Engineer: The target is bacteriophage lambda head decoration protein D: MTLETYTPDTRFATSEPAYTTEITIASGEDLAALTPLGQLTATGEFVEWAPGAADGSEVATRMTVAAVDATGGAVVTQAYKSGCFNTDLVVWGAATALQKSLAFAGTPISVQTAG

The starting antibody Fv, numbered sequentially along each chain, is: VH: EVQLQESGPSLVKPSQTLSLTCSVTGDSITSDRWSWIRKFPGNKLEYMGYISYSGYAIYHPSLKSRISITRDTSKNQYYLQLNSVTTEDTATYYCASYRGHVWGAGTTVTVSS VL: DIVLTQSPATLSVTPGDSVSLSCRASQSIIITLHWYQQKSHESPRLLIKYASTLLSGIPSRFSGSGSGTDFTLSINSVETEDFGMYFCQQRNYEPSTFGGGTKLEIK

Folding the sequences together gives this model.
């Protein structure tokens, strides 16, 4: 998150409250705000959601609040654990439309177009 | 300082398997995801695939039937195998960190009889 | 596959000129567009991530803009070290793809 700019935040699709929790982002990650995250089963660290993987990162359960640069090592940051977000502003990464539609199924996070 | 270096043959005959090694220094191979990318004559780049934090590999769908990316954490190396090559596989092959922050120098592989 | 169309294919300029390089996606990729520079006899170098975020150590004369399908890399006052190839990359849809490149060359 930069303190140099102010832009009204339109990331939410509804007025539903969004809650955050502390997580550790794995070394090597370099993420934009609103990036879906999966948790590595081997370490408990979070990485960009990777549908089709088999290491835990394939299950999206959190989303970044702010940009995170972990290229110099793992970083502790706040991540969303709930809320309803504008899917058009979510940084989905390399995923199919079907994978995106299923990403947060069964979690307290939901995505939709803003109404 | 993280450094990547490709090694392997510069010439491979058609129908053979292309095998390349990427040696990683300055970082543990388990601390990132690592990619193979190739550049064809004419400057066309193709993302071939990557190996994840856990050693699980993800491949470009058009290559999936003949590509393998693996690693050896004790040597801090990861590998590309490309089976059944043709002259259309002639390219410069790069290893790179997944997000593109670090690249190897590249190695040119020619496929010809 | 998402096609990234870069234009122009070649851009001939004098040092000190300001330039814009275009990358157009065949469908929306939101902001998952990254820009690379590749100079002669070197490997690619990441300049801009997520359409507009400049990497640490990249001169401020470089900037990126756009979202959706139309993206621009701008260089304000080209320096002699800036000549080379420029590629865009998307990672919004599998497989990740690159544009065909723009060659920035001295006039």
């Amino acid at each position: 998150m930069t303190l140099e700019t102010y832009t009204p935040d339109t990331r939410f699709a509804t007025s539903e409250p969004a809650y955050t929790t502390e997580i550790t982002i794995a070394s090597g990650e370099d993420l934009a705000a609103l990036t879906p995250l999966g948790q590595l089963t081997a370490t408990g660290e979070f990485v960009e959601w990777a549908p089709g993987a088999a290491d835990g990162s394939e299950v999206a359960t959190r989303m970044t609040v702010a940009a995170v640069d972990a290229t110099g090592g793992a970083v502790v940051t706040q991540a969303y654990k709930s809320g309803c977000f504008n899917t058009d502003l979510v940084v989905w990464g390399a995923a199919t439309a079907l994978q995106k539609s299923l990403a947060f199924a069964g979690t307290p996070i939901s995505v939709q177009t803003a109404g | 300082e993280v450094q990547l270096q490709e090694s392997g043959p510069s010439l491979v005959k058609p129908s053979q398997t292309l095998s390349l090694t990427c040696s990683v220094t300055g970082d543990s191979i388990t601390s990132d995801r690592w990619s193979w990318i190739r550049k064809f004559p004419g400057n066309k780049l193709e993302y071939m695939g990557y190996i994840s934090y856990s050693g699980y590999a993800i491949y470009h769908p058009s290559l999936k039937s003949r590509i393998s990316i693996t690693r050896d954490t004790s040597k801090n190396q990861y590998y590309l195998q490309l089976n059944s090559v043709t002259t259309e596989d002639t390219a410069t092959y790069y290893c790179a960190s997944y997000r593109g922050h670090v690249w190897g120098a590249g190695t040119t592989v020619t496929v010809s009889s | 596959d998402i096609v990234l169309t870069q234009s122009p294919a070649t851009l001939s300029v004098t040092p000190g000129d300001s330039v814009s390089l275009s990358c157009r996606a065949s469908q929306s990729i939101i902001i998952t567009l990254h820009w690379y520079q590749q100079k002669s006899h070197e490997s690619p170098r990441l300049l801009i991530k997520y359409a507009s975020t400049l990497l640490s150590g990249i001169p401020s004369r470089f900037s990126g803009s756009g979202s959706g399908t139309d993206f621009t890399l701008s260089i304000n006052s080209v320096e002699t070290e800036d000549f080379g190839m420029y590629f865009c990359q998307q990672r919004n849809y599998e497989p990740s793809t690159f544009g065909g490149g723009t060659k920035l060359e001295i006039k």

Analyst: All structures and outcomes here are computed rather than measured, with each effect drawn from comparing predicted interfaces.

Engineer: The first round is VH p.Ser31Asn + VL p.Tyr93Gln. The serine only grazes target Ser27 and Gly28, and the tyrosine skims target Gly93 to Ala95 and Lys100. What does this do to affinity?

Analyst: It raises predicted affinity, so this becomes the parent sequence, on which further swaps are made. VH Asn31 rests against target Ser27 and hydrogen-bonds to it through its own backbone, while VL Gln93 stays peripheral. That closer fit may outweigh a lost salt bridge between VL Arg91 and target Glu48, though neither swap is isolated.

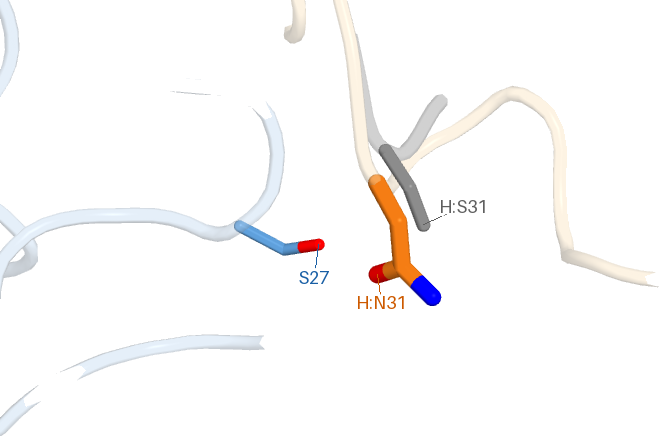
VH p.Ser31Asn beside target Ser27, with the old side chain gray, the new one orange and the target blue. The close-ups each come from a single predicted structure, whose polar contacts are dashed; a bond that most other predictions lack is treated as absent in the text.

Engineer: Would you expect VH p.Asn31Ser + VL p.Lys49His to help engagement? The asparagine contacts target Ser27, and the framework lysine forms salt bridges with target Asp30 and Asp69.

Analyst: No, it is predicted to hinder engagement. VL His49 still touches target Asp30 but forms no salt bridge, and VH Ser31 keeps only the backbone hydrogen bond. Histidine is mostly uncharged, so it probably suits this acidic patch less well.

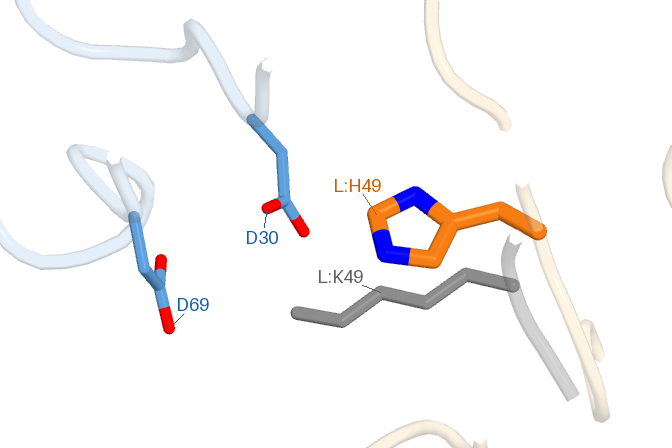
VL p.Lys49His with target Asp30 and Asp69.

Engineer: VL p.Lys49Gln + VL p.Asn92Ser replaces that lysine and an asparagine lying against target Gly93, backbone-bonded to Ala94. Does it improve binding, or is it a liability?

Analyst: It's a large predicted liability. VL Gln49 offers target Asp30 only a hydrogen bond, and VL Ser92 keeps the backbone bond without the packing. Lost charge pairing is again a plausible contributor.

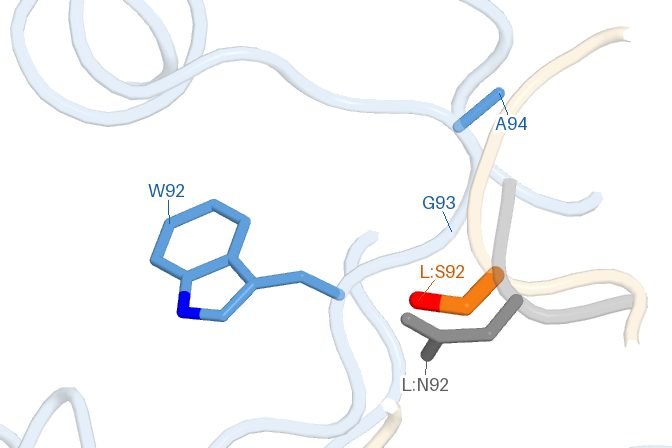
VL p.Asn92Ser with target Trp92, Gly93 and Ala94.

Engineer: What does VH p.Tyr53Phe + VL p.Asn92Leu + VL p.Glu94Asp do to affinity? The tyrosine nestles among target Ala26, Ser27, Leu40 and Val47, hydrogen-bonding to the Ser27 backbone. The VL residues meet target Gly93 and Ala94.

Analyst: It lowers computed affinity sharply. Lacking the hydroxyl, VH Phe53 retains only target Leu40 and Val47. VL Leu92 loses its packing against target Gly93, while VL Asp94 still meets Ala94. The missing hydroxyl may matter, but the blame can't be divided.

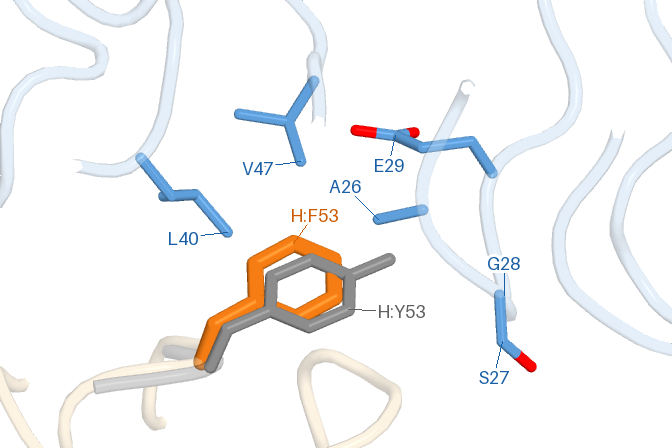
VH p.Tyr53Phe with target Ala26, Ser27, Leu40 and Val47.

Engineer: Should VH p.Arg99Ser + VH p.His101Thr + VL p.Gln93Leu help engagement? The arginine pairs with target Glu29 and Glu48 and bonds to the Asp30 backbone. The histidine bonds to target Asp30 and touches Thr71, while the glutamine makes little contact.

Analyst: No, modelled engagement weakens. VL Leu93 finds target Pro51, but both new VH residues hardly reach the target. They are probably too short to serve its acidic cluster.

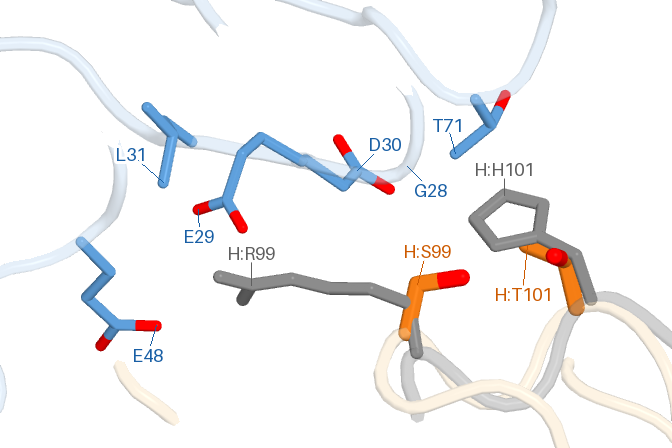
VH p.Arg99Ser + VH p.His101Thr with target Glu29, Asp30, Glu48 and Thr71.

Engineer: Is VH p.Tyr53Phe + VH p.Tyr56Ile + VH p.Arg99Trp an improvement or a liability? Besides the same tyrosine and arginine, it replaces VH Tyr56, which bonds to the target's Gly52 backbone and leans on Ala53.

Analyst: A liability, by prediction. VH Trp99 covers target Glu29 to Leu31 and Glu48, hydrogen-bonding to Glu29, but the arginine's salt bridges go. So do the tyrosines' bonds to the target backbone, and the added bulk apparently can't compensate.

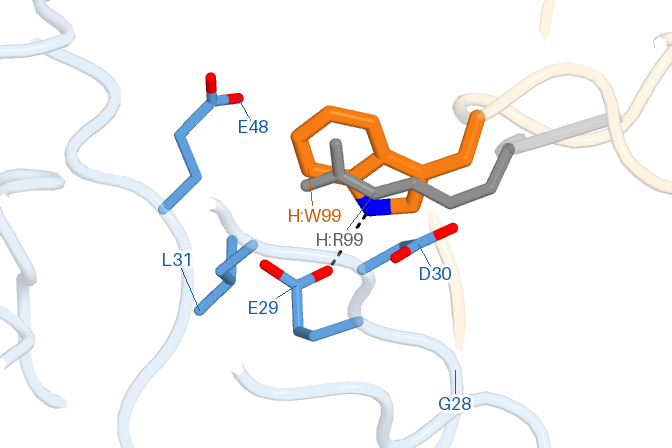
VH p.Arg99Trp with target Glu29, Asp30, Leu31 and Glu48.

Engineer: What does VL p.Tyr50Arg alone do to affinity? The tyrosine lies across target Asp30, Leu31 and Ala32 and bonds to the Asp30 backbone.

Analyst: Predicted affinity falls steeply. The arginine keeps that bond and even adds a salt bridge to target Asp30, but packs only against Ala32. The ring's broad contact seems worth more here than another charge pair.

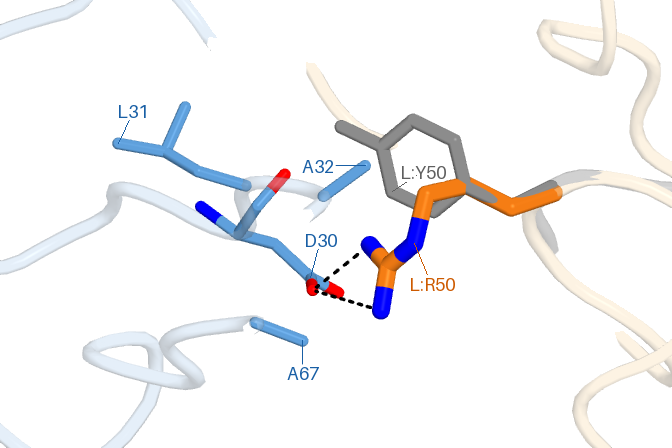
VL p.Tyr50Arg with target Asp30, Leu31 and Ala32.

Engineer: Would you expect VH p.Asn31Asp + VH p.Tyr56Asn + VL p.Asn92Gln to help? The old residues meet the target at Ser27, at Gly52 and Ala53, and at Gly93 and Ala94, respectively.

Analyst: No, weaker engagement is expected. VH Asp31 keeps just its backbone bond, while VH Asn56 and VL Gln92 merely brush the surface. Several small losses may be adding up.

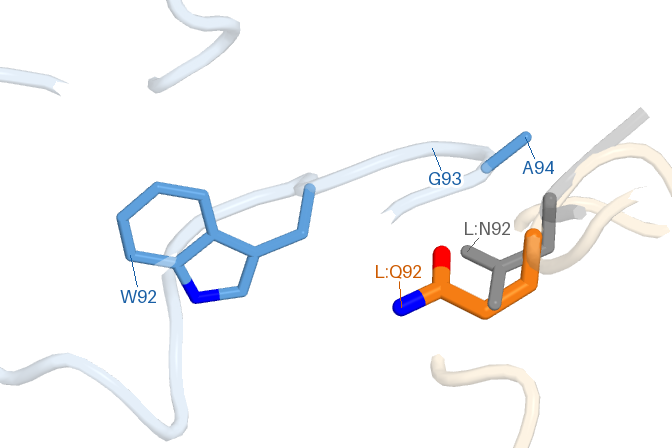
VL p.Asn92Gln with target Trp92, Gly93 and Ala94.

Engineer: VH p.Ser52Asp changes a serine in glancing contact with target Asp55. Does it improve binding, or is it a liability?

Analyst: It's a predicted liability. The aspartate gains a hydrogen bond to the target's Ala54 backbone but sits against Asp55, and VH Tyr56 loses its bond to target Gly52. Repulsion between the neighbouring acids is the likely cost.

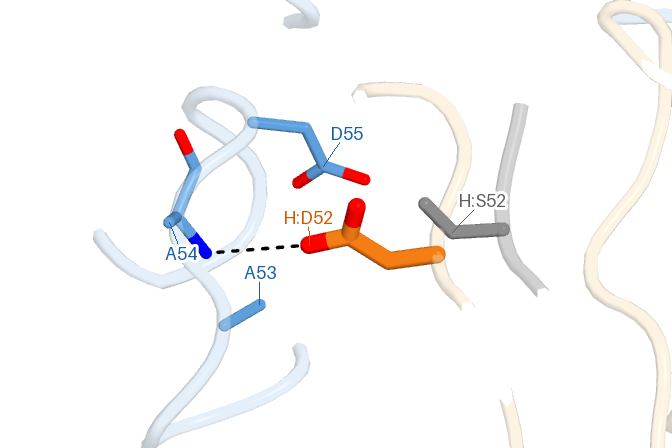
VH p.Ser52Asp with target Ala53, Ala54 and Asp55.

Engineer: What does VH p.Asp32Asn do to affinity? The aspartate rests on target Gly28.

Analyst: Nothing meaningful; predicted affinity holds steady, and the parent sequence stays. The similarly shaped asparagine makes the same contact, suggesting that charge matters little there.

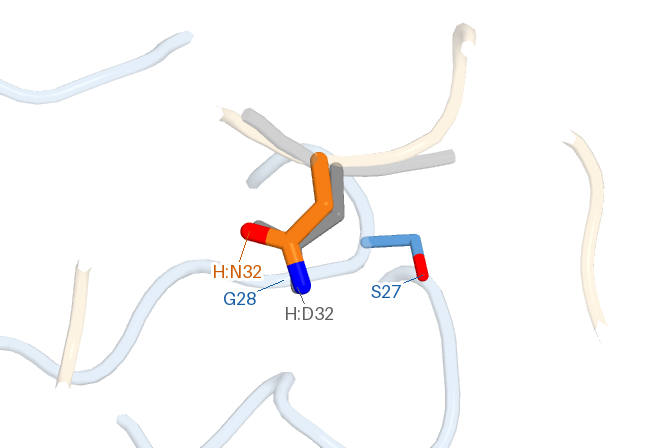
VH p.Asp32Asn with target Ser27 and Gly28.

Engineer: Would VH p.Tyr53Arg + VH p.Arg99Tyr + VL p.Lys49Arg help engagement? The tyrosine sits by target Leu40 and Val47, the arginine pairs with Glu29 and Glu48, and the lysine with Asp30 and Asp69.

Analyst: No, modelled engagement seems unaffected, so none is kept. VH Arg53 gives up most packing but pairs with target Glu29, VH Tyr99 hydrogen-bonds to both glutamates, and VL Arg49 preserves the lysine's salt bridges. Gains and losses may cancel.

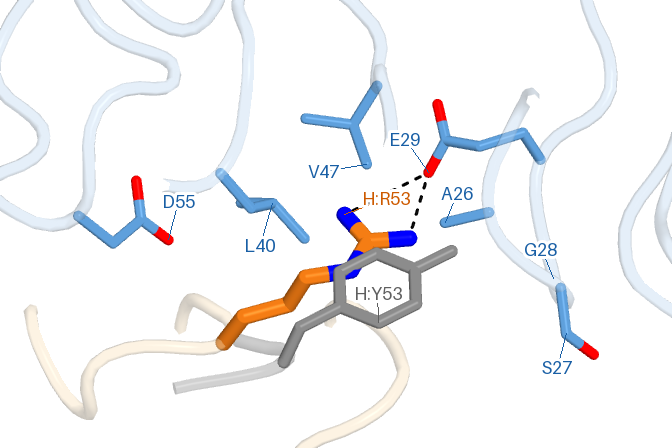
VH p.Tyr53Arg with target Ser27, Glu29, Leu40 and Val47.

Engineer: Does VH p.Arg99Tyr + VL p.Ile30Val + VL p.Glu94Trp improve binding or harm it? The arginine bridges those glutamates, the isoleucine skims target Val90 to Trp92, and VL Glu94 touches target Ala94.

Analyst: It improves predicted binding and becomes the parent sequence. VH Tyr99 lies along target Gly28 to Asp30 and hydrogen-bonds to Glu29 and Glu48. VL Val30 meets target Leu89, and VL Trp94 rests on Ala94. A hydroxyl-bearing ring apparently can stand in for the arginine, though the swaps share the credit.

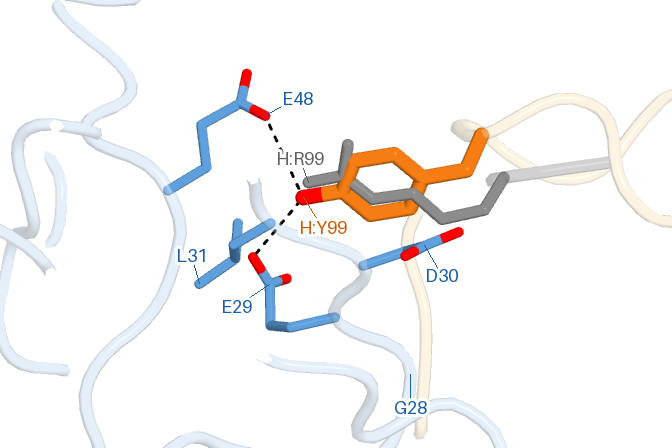
VH p.Arg99Tyr with target Gly28, Glu29, Asp30 and Glu48.

Engineer: What does VH p.Tyr50His + VH p.Tyr56Thr + VL p.Gln93Asp do to affinity? In order, the old residues now graze target Ala50, rest on Ala54, and bond backbone to backbone with Gly93.

Analyst: Computed affinity hardly moves, and the parent sequence stands. VL Asp93 forms a salt bridge with target Lys100, perhaps offsetting the contact that fades at both VH positions.

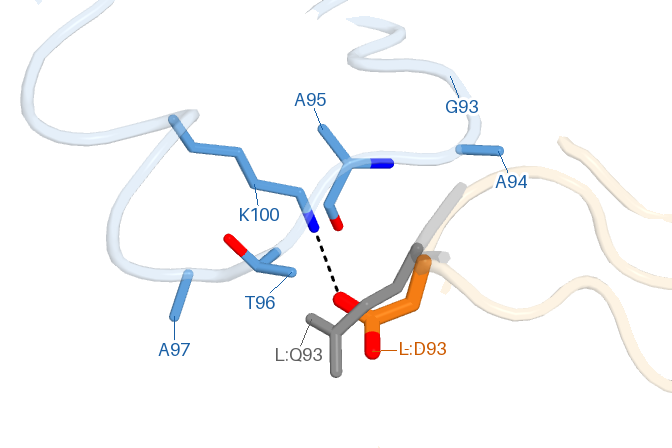
VL p.Gln93Asp with target Gly93 to Ala97 and Lys100.

Engineer: Would you expect VL p.Tyr50Ile to help? That tyrosine still spans target Asp30 to Ala32 and bonds to the backbone.

Analyst: No, it is predicted to hinder engagement. Isoleucine retains only target Ala32 and loses the hydrogen bond. Together with the arginine result, this suggests that neither charge nor hydrophobicity alone replaces the flat ring.

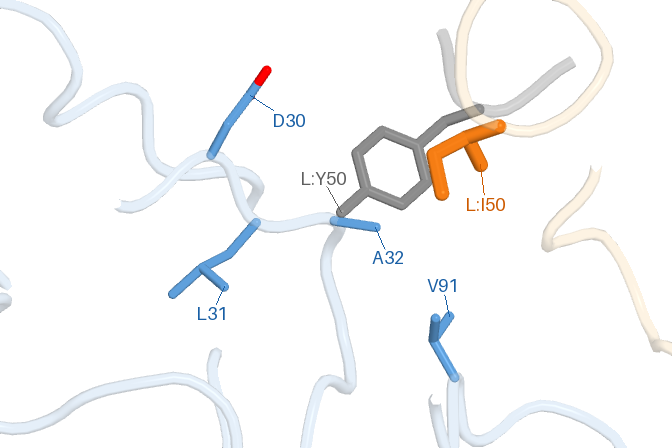
VL p.Tyr50Ile with target Asp30, Leu31, Ala32 and Val91.

Engineer: Is VH p.Tyr98Trp + VH p.Tyr99Ser a gain or a liability? Both tyrosines hydrogen-bond to target Glu48, and VH Tyr99 also holds target Gly28 to Asp30.

Analyst: It's a liability in the predictions. VH Trp98 keeps the bond to target Glu48 and reaches Ala94, but VH Ser99 makes almost no contact. Once more, serine looks too small for this position.

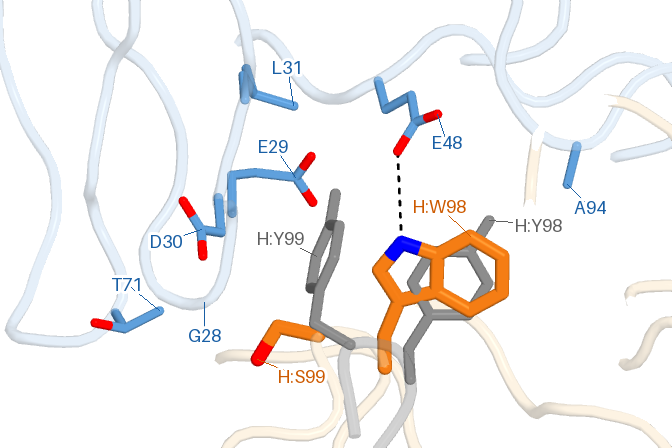
VH p.Tyr98Trp + VH p.Tyr99Ser with target Glu29, Asp30, Glu48 and Ala94.

Engineer: What does VL p.Thr32Asn do to affinity? The threonine sits against target Val91.

Analyst: It raises predicted affinity and joins the parent sequence. The asparagine touches the same valine, so the contacts don't explain the gain.

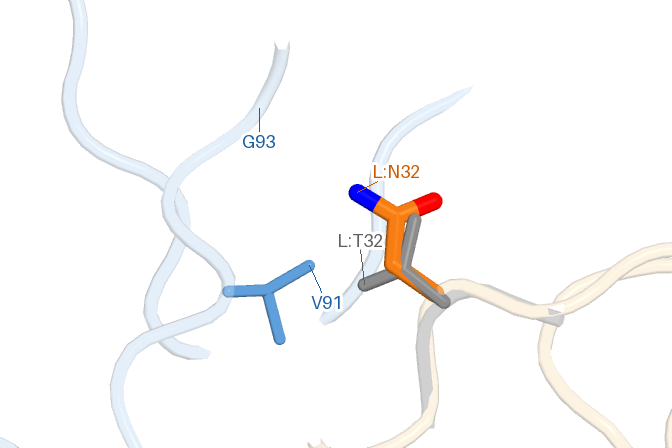
VL p.Thr32Asn with target Val91 and Gly93.

Engineer: Would you expect VH p.Arg33Lys + VH p.Ser52Gly + VL p.Ile29Val to help? The arginine pairs with target Glu29 and bonds to the Glu48 backbone, the serine now bonds to target Asp55, and the isoleucine has no lasting contact.

Analyst: Yes, they are predicted to help, and all carry forward. VH Lys33 keeps the salt bridge, while neither VH Gly52 nor VL Val29 holds the target. Elsewhere, VH Ile58 shifts from target Ala53 to Gly52, VH Tyr99 reaches target Leu31, and VL Asn92 bonds to the target's Gly93 backbone. Smaller side chains may let neighbours settle, but no single swap can be credited.

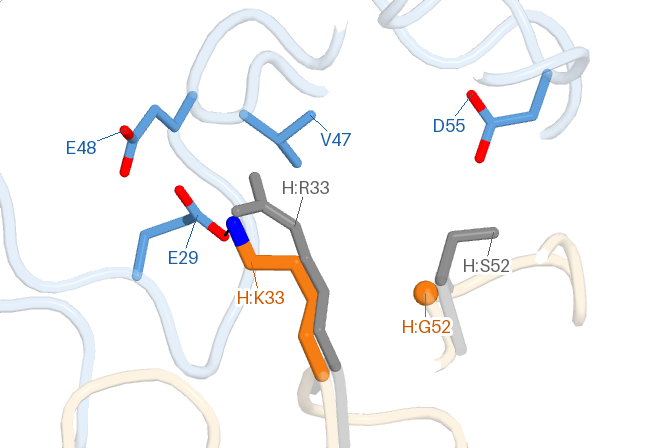
VH p.Arg33Lys + VH p.Ser52Gly with target Glu29, Val47, Glu48 and Asp55.

Engineer: Which design is best overall?

Analyst: That one, with a confidently modelled interface and far better predicted binding than the start. It carries VH p.Ser31Asn + p.Arg33Lys + p.Ser52Gly + p.Arg99Tyr and VL p.Ile29Val + p.Ile30Val + p.Thr32Asn + p.Tyr93Gln + p.Glu94Trp.

Its sequence is: VH: EVQLQESGPSLVKPSQTLSLTCSVTGDSITNDKWSWIRKFPGNKLEYMGYIGYSGYAIYHPSLKSRISITRDTSKNQYYLQLNSVTTEDTATYYCASYYGHVWGAGTTVTVSS VL: DIVLTQSPATLSVTPGDSVSLSCRASQSVVINLHWYQQKSHESPRLLIKYASTLLSGIPSRFSGSGSGTDFTLSINSVETEDFGMYFCQQRNQWPSTFGGGTKLEIK

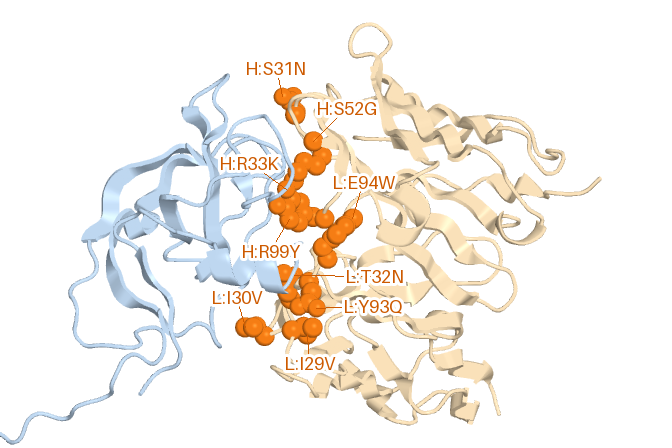
The final complex, with the target pale blue, the binder pale orange and side chains that differ from the start as orange spheres.

Engineer: So what does this target want from a binder?

Analyst: The predictions favor tyrosines that both pack and hydrogen-bond around its Ala26 to Ala32 loop. VL Tyr50, across target Asp30 to Ala32, has the clearest support. Combined swaps also point to VH Tyr53 against target Ser27, Leu40 and Val47, and to VH Tyr99 reaching target Glu29 and Glu48.

Beside those rings, they favor lysine or arginine at VL 49 for target Asp30, and retain a positive charge at VH 33 for target Glu29. Along target Val91 to Ala95, they favor asparagine at VL 32 and, less certainly, VL Asn92 and VL Trp94.

They disfavor an acid at VH 52 beside target Asp55, and designs with a neutral residue at VL 49, serine at VH 99 or phenylalanine at VH 53. They also warn against trading the VL Tyr50 ring for a salt bridge, even on so acidic a surface.